# A nanobody at the strand edge of a FeoA-like domain

An arginine projects from a strand of the target, a ferrous iron transporter FeoA-like domain-containing protein from an unclassified Candidatus Epulonipiscium. It offers a binder a positive charge, a long side chain to lean on and a backbone available for hydrogen bonding.

Target sequence: MQLLEANERVNYRVKSVVGTEEIKSFLSTLGCYENKEIVVLKKTKSNYIVGINGVRYGIDVDIATAIEVI

Starting nanobody: QVQLQESGGGLVQPGGSLRLSCAASGLTFSIRSMGWFRQAPGKEREFVAMIFWRSGLTDYADSVKGRFTISRDNGKNTVYLQMDSLKPEDTAVYYCAASIRGIIPIEDPSFYDSWGQGTQVTVSS

Co-folded model of the target and the binder:
Amino acid sequence: MQLLEANERVNYRVKSVVGTEEIKSFLSTLGCYENKEIVVLKKTKSNYIVGINGVRYGIDVDIATAIEVI
Amino acid sequence: QVQLQESGGGLVQPGGSLRLSCAASGLTFSIRSMGWFRQAPGKEREFVAMIFWRSGLTDYADSVKGRFTISRDNGKNTVYLQMDSLKPEDTAVYYCAASIRGIIPIEDPSFYDSWGQGTQVTVSS
Repeated sequence: MQLLEANERVNYRVKSVVGTEEIKSFLSTLGCYENKEIVVLKKTKSNYIVGINGVRYGIDVDIATAIEVI
Repeated sequence: QVQLQESGGGLVQPGGSLRLSCAASGLTFSIRSMGWFRQAPGKEREFVAMIFWRSGLTDYADSVKGRFTISRDNGKNTVYLQMDSLKPEDTAVYYCAASIRGIIPIEDPSFYDSWGQGTQVTVSS
């Protein structure tokens, strides 16, 4: 499912990152790649705060749509 | 280009309060988030608080949660940091920062594109 549909404060795993190679490479550099744990800490219609490997990230909703989780 | 100007710093006793302001000018429509960092002598610049410009979603360093409040006034292109219950450990130069990026590691100063010149906050008995 997309990260947009994820419940807050539930651990998921990144299934895939969809989008341009630039988006994939950037997210991979930040540690957001297949099989990494991710948690949505806060979300609004415009922005998400997520945790990846204990690091908090601020992301726009457009980037959240590029992340699929299981 | 975004220019940032801090104000509101000063000398205050432990337990006191200060309110910092940061006025943004220039290409302010590009701002995605703004925040505050601080740097004590001999230490690295550390994250204090941030706010997403459009949504108002906030995040704080653990050391300031419950004592500091970040807020914004989009009409004035200004971000505020209300600092309550101040401690000597809060003594630092406080820097306003802005990011134009759609994704940032919140605590990493290298992902903030614009910086103010800093305002000194001193908490001393």

Residues are numbered sequentially along each chain, not by an antibody scheme. All structures here are computed models, and every effect on binding is predicted from them rather than measured.

The arginine is target R56, and it forms salt bridges with binder D59 and E107. The nanobody's CDR3 runs alongside the same strand, with G102, I104 and I106 bonding backbone to backbone with target D60, G58 and R56. CDR2 covers target K42, T44, N47 and I49, while binder I103 and F111 reach the helical target residues F26 and L30. Each mutant is built on and compared with the parent sequence, the best design so far.

## L57D/D59R

For L57D/D59R, the model predicts greatly impaired binding. In the parent's CDR2, L57 rests on target K42, T44, N47 and I49, and D59 pairs with target R56. The mutant cannot be placed reliably, so its contacts are unknown. Losing a nonpolar contact and setting arginine against arginine are both plausible costs.

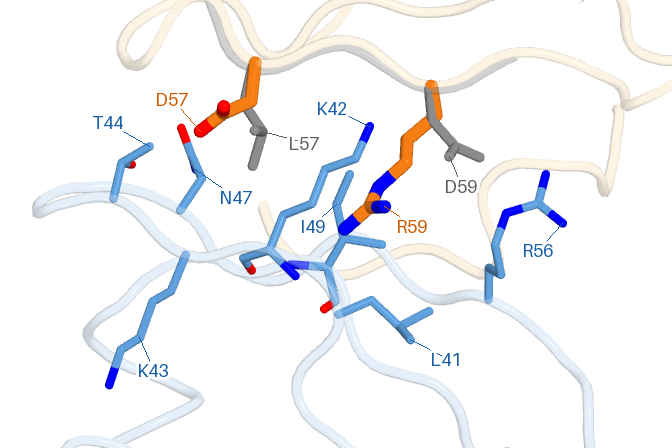
L57D/D59R laid onto the parent's pose, with old side chains in gray, new ones in orange and target residues, including K42, T44, N47, I49 and R56, in blue. Throughout, dashed lines are the polar contacts of just the one model drawn; only those that persist from model to model count as bonds in the text.

## P105Q

If P105Q were made, binding would be expected to improve. The CDR3 proline touches target L30 and Y57, whereas glutamine lies against V55 and Y57. Binder I104 also settles onto target G58, and binder I103 leaves target L30. Removing the proline ring may let the loop follow the strand more closely. P105Q is carried forward.

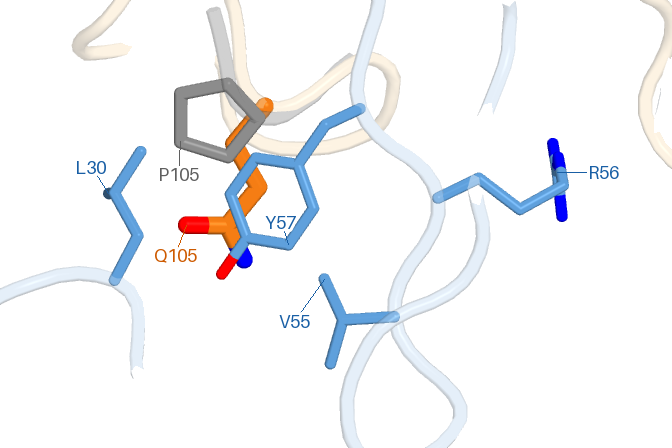
P105Q with target L30, V55, R56 and Y57.

## G102K

With G102K, predicted binding improves on the parent sequence. This CDR3 position keeps its backbone hydrogen bond to target D60, and the new side chain lies along D60 and forms a salt bridge with target D62. Either the added packing or the charge could contribute. G102K joins the parent sequence.

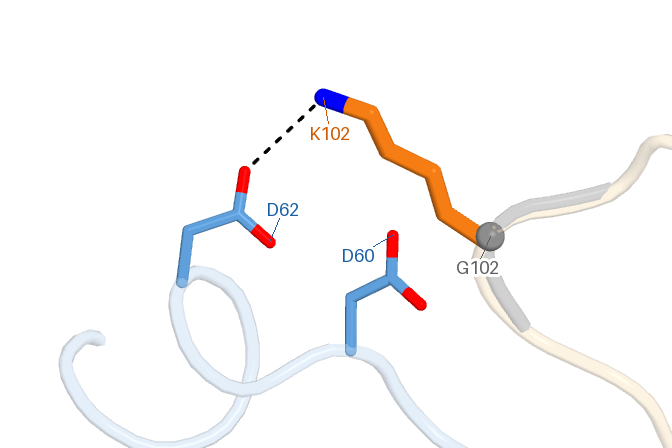
G102K with target D60 and D62.

## L57G/D59I

L57G/D59I is predicted to leave the nanobody binding less tightly. Glycine merely grazes target T44 where leucine covered a broad patch. Isoleucine still meets target I49 and R56 but lacks the salt bridges that D59 makes in this parent with K42 and R56. Either loss could matter, and a new hydrogen bond from the backbone of binder Y60 to target R56 apparently does not compensate.

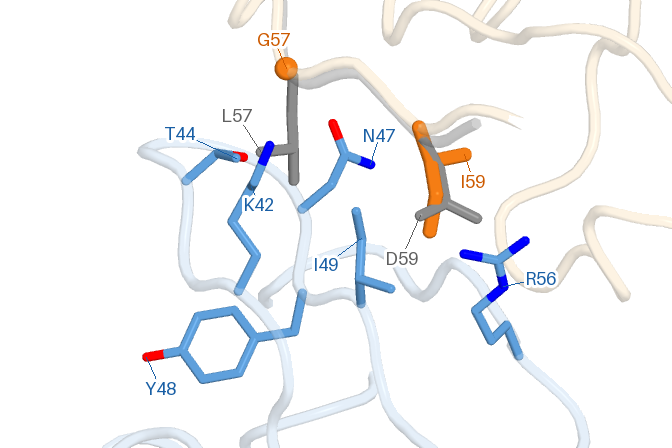
L57G/D59I with target K42, T44, N47, I49 and R56.

## K102V

For K102V, the computed verdict is essentially unchanged binding. Valine gives up the salt bridge to target D62, keeps the backbone bond and packing with D60, and touches I63. The charge therefore seems dispensable. The parent sequence retains lysine.

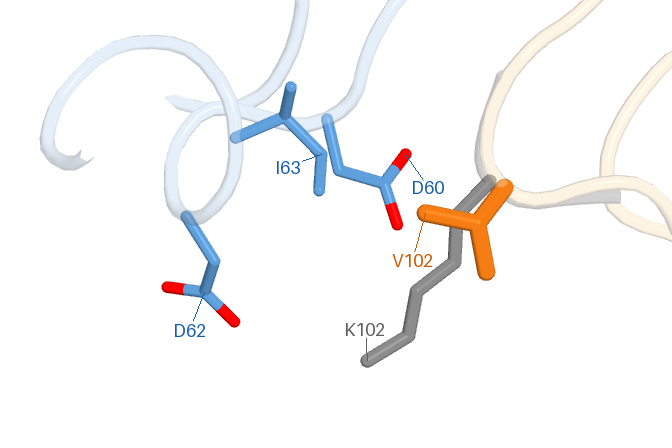
K102V with target D60, D62 and I63.

## D59Y/I104Q

Modelling of D59Y/I104Q indicates impaired binding. Tyrosine replaces the salt bridges to target K42 and R56 with a hydrogen bond to R56, and binder E107 loses its packing against that arginine. Glutamine preserves the contacts of binder I104 with target G58. The lost charge is the more visible explanation, but neither substitution is tested alone.

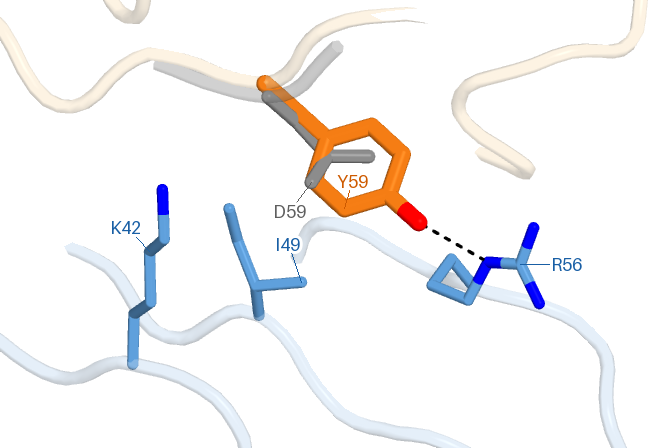
D59Y with target K42, I49 and R56.

## T58A

If T58A were made, predicted binding would be about the same. This CDR2 residue bonds to target K42 through its backbone, which alanine does too. The parent sequence keeps threonine.

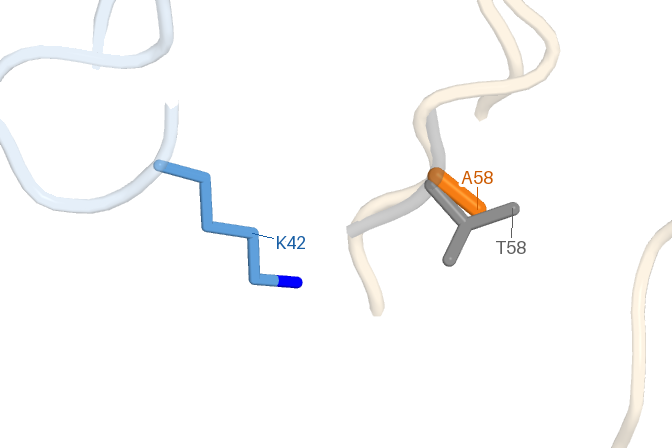
T58A with target K42.

## F111D

With F111D, modelled binding stays near that of the parent. In the current parent, the CDR3 phenylalanine only brushes target F26 and L30, and aspartate makes no lasting contact. There is probably little to lose, and the substitution is not adopted.

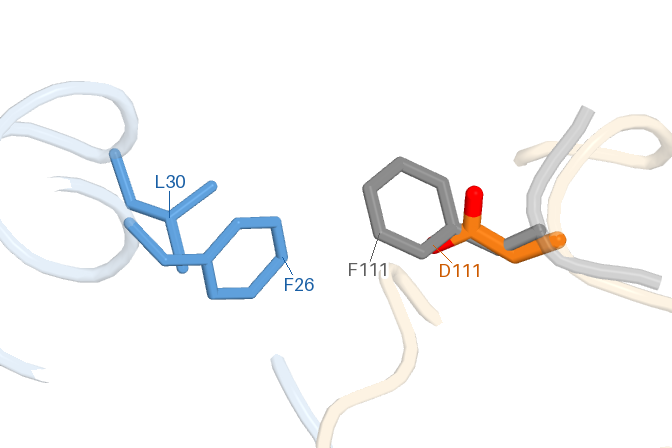
F111D with target F26 and L30.

## K102G/I106Y

K102G/I106Y is expected to leave the nanobody binding far less tightly. Glycine undoes the earlier gain, keeping only the backbone bond to target D60. Tyrosine still contacts target I49, R56, Y57 and G58 but loses the backbone bond to R56, and binder D59 and E107 no longer pack against that arginine. The large ring may push the loop out of register, adding to the cost of the reversion.

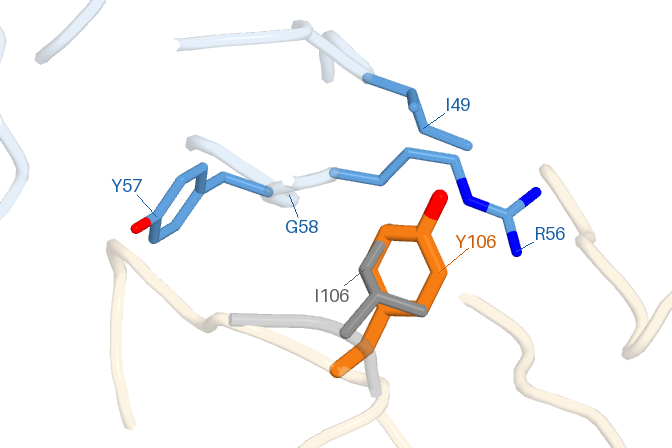
I106Y with target I49, R56, Y57 and G58.

## T58Q

For T58Q, the prediction is no appreciable change, and threonine stays. The backbone bond to target K42 persists with glutamine as it does with alanine, suggesting that the side chain contributes little.

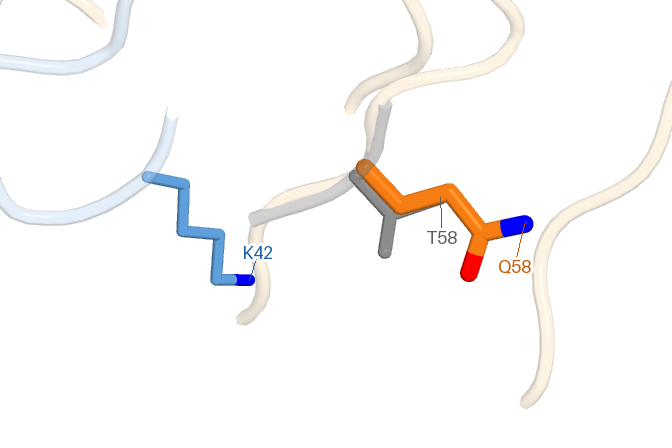
T58Q with target K42.

## K102I

The model gives K102I essentially unaltered binding, so the parent sequence stands. Like valine, isoleucine loses the salt bridge to target D62 while preserving the backbone bond and packing with D60. Contact with D60 looks like the useful feature.

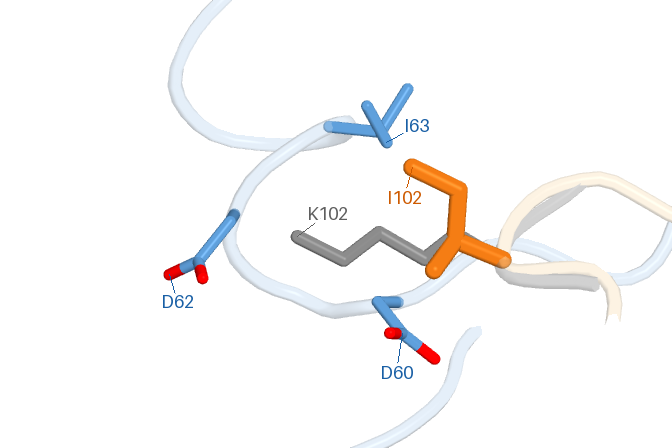
K102I with target D60, D62 and I63.

## L57K

If L57K were made, binding would be expected to suffer. Lysine keeps contact with target K42 and T44 but not with N47 or I49. Binder D59 also loses its packing on target I49, as does binder I106 on target G58. A charged tip probably covers this patch less well than branched leucine, and it may be repelled by target K42.

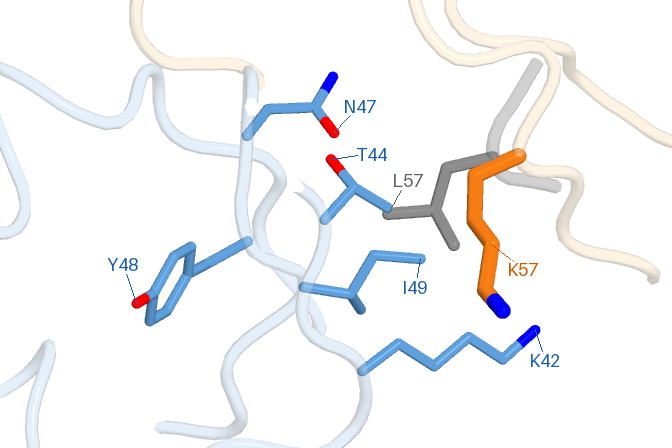
L57K with target K42, T44, N47, Y48 and I49.

## I104T/F111I

With I104T/F111I, predicted binding deteriorates sharply. Threonine holds the backbone bond to target G58 but no longer packs there, and isoleucine loses the faint contact with target F26 and L30. Since F111D is tolerated, suspicion falls on the smaller, more polar residue at binder position 104. These modest contact changes do not fully explain so large a drop.

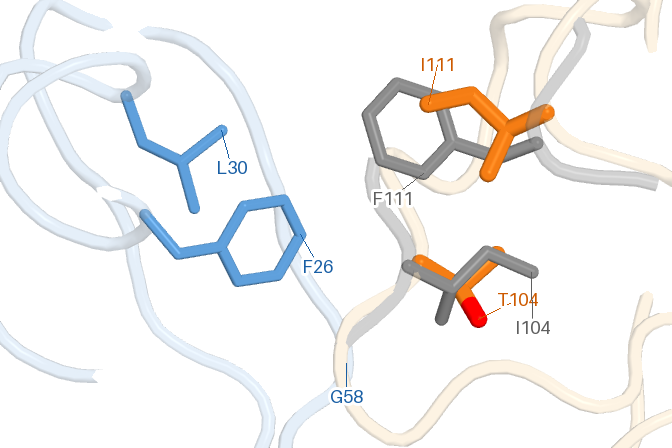
I104T/F111I with target F26, L30 and G58.

## I106L

I106L is predicted to leave the nanobody binding about as tightly. Leucine loses contact with target G58 but still meets I49, R56 and Y57 and, unlike tyrosine, keeps the backbone bond to R56. An aliphatic side chain of the same size appears to fit. The parent sequence retains isoleucine.

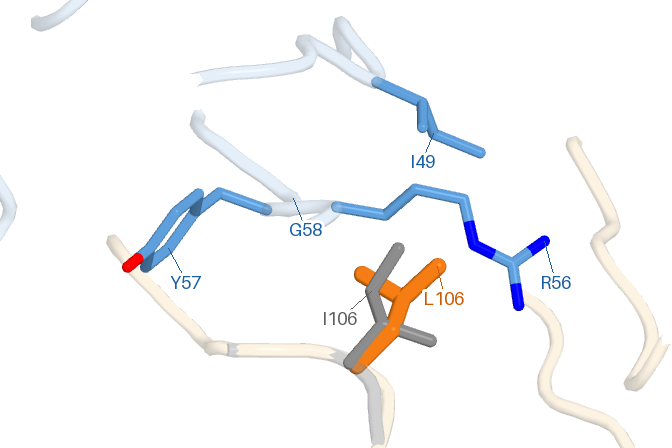
I106L with target I49, R56, Y57 and G58.

## K102Q

For K102Q, computed binding is about level with the parent, which keeps lysine. Glutamine retains the backbone bond and packing with target D60 without a salt bridge to D62. Charged, polar and aliphatic residues thus fare alike, probably because each supplies a side chain that glycine lacks.

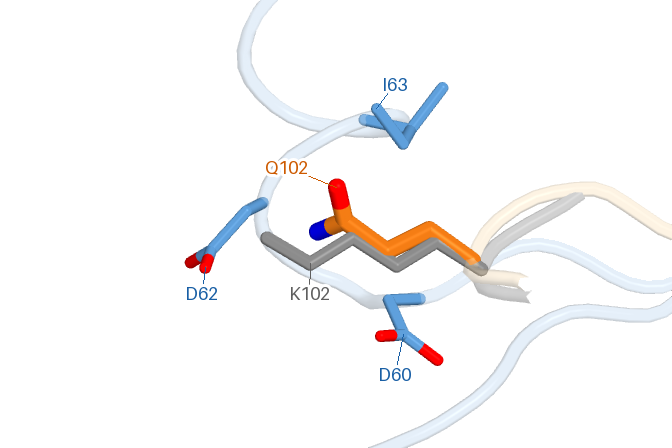
K102Q with target D60, D62 and I63.

## I104V/F111W

For I104V/F111W, the model predicts improved binding. Valine preserves both the backbone bond and the packing at target G58. Tryptophan rests against target F26 and L30, which phenylalanine only skimmed, and binder L57 gains contact with target Y48. The larger ring plausibly closes a gap to the hydrophobic helix face, although the two substitutions are not separated. Both are carried forward.

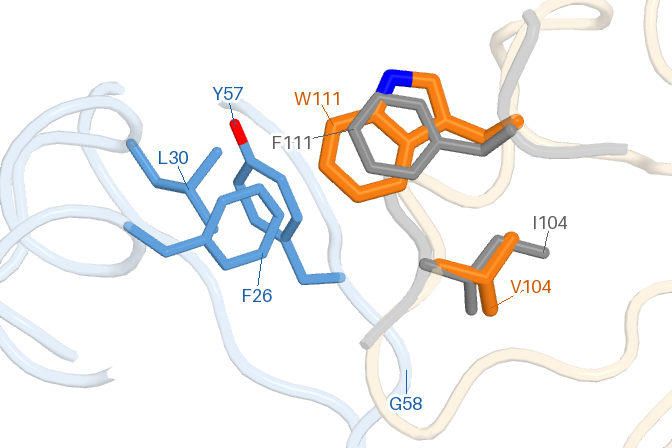
I104V/F111W with target F26, L30, Y57 and G58.

## F52Y

If F52Y were made, binding would be expected to stay much the same. The CDR2 ring still meets target N47 and G58, loses I49 and gains hydrogen bonds to the backbone of G58 and I59. The polar gain may be offset by lost packing and the cost of removing water from the hydroxyl. Phenylalanine is retained.

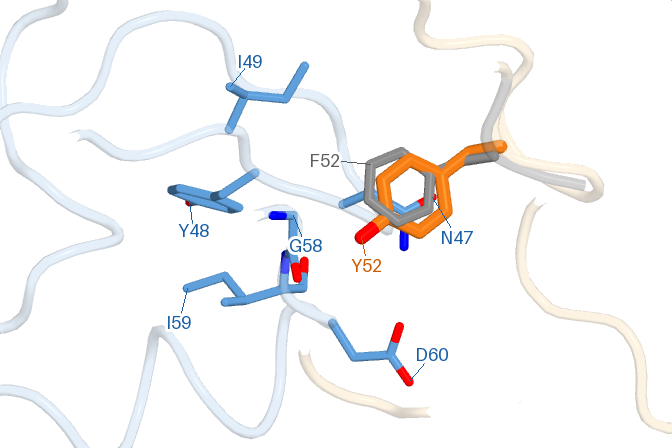
F52Y with target N47, I49, G58 and I59.

## G102K/I104V/P105Q/F111W

The best design carries G102K/I104V/P105Q/F111W. It is predicted to bind far better than the starting nanobody, and its interface is modelled with confidence.

Final sequence: QVQLQESGGGLVQPGGSLRLSCAASGLTFSIRSMGWFRQAPGKEREFVAMIFWRSGLTDYADSVKGRFTISRDNGKNTVYLQMDSLKPEDTAVYYCAASIRKIVQIEDPSWYDSWGQGTQVTVSS

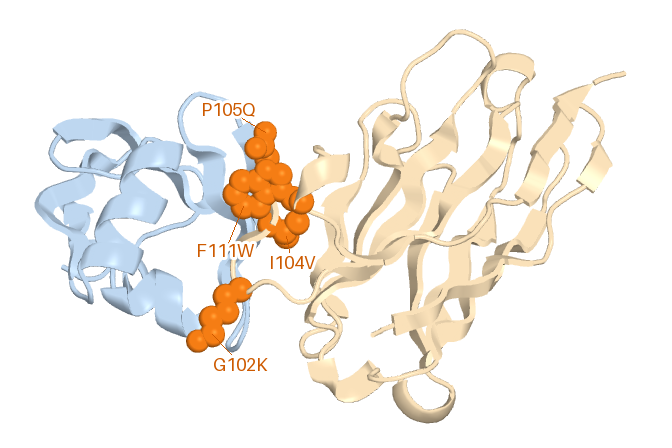
The whole final complex, with the target in pale blue, the binder in pale orange and the side chains that differ from the start as orange spheres.

## What the target asks of a binder

The predictions favor a CDR3 whose backbone pairs with target D60, G58 and R56 through binder positions 102, 104 and 106. Position 102 prefers a side chain to glycine, with lysine, valine, isoleucine and glutamine serving equally. The better designs have isoleucine or valine at 104, glutamine rather than proline at 105, and isoleucine or leucine at 106. In the best design, tryptophan at 111, introduced together with valine at 104, covers target F26 and L30.

In CDR2, the models favor leucine at 57 over the patch around target I49, and aspartate at 59 between target K42 and R56. Binder position 58 is permissive, and 52 accepts phenylalanine or tyrosine. Binder R32 and E107 supply salt bridges and I103 adds hydrophobic packing, but none of these is varied.

The predictions argue against lysine at 57 and glycine at 102. Aspartate or glycine at 57, loss of the acid at 59, a polar residue at 104 and tyrosine at 106 also look best avoided, though that evidence comes only from double mutants.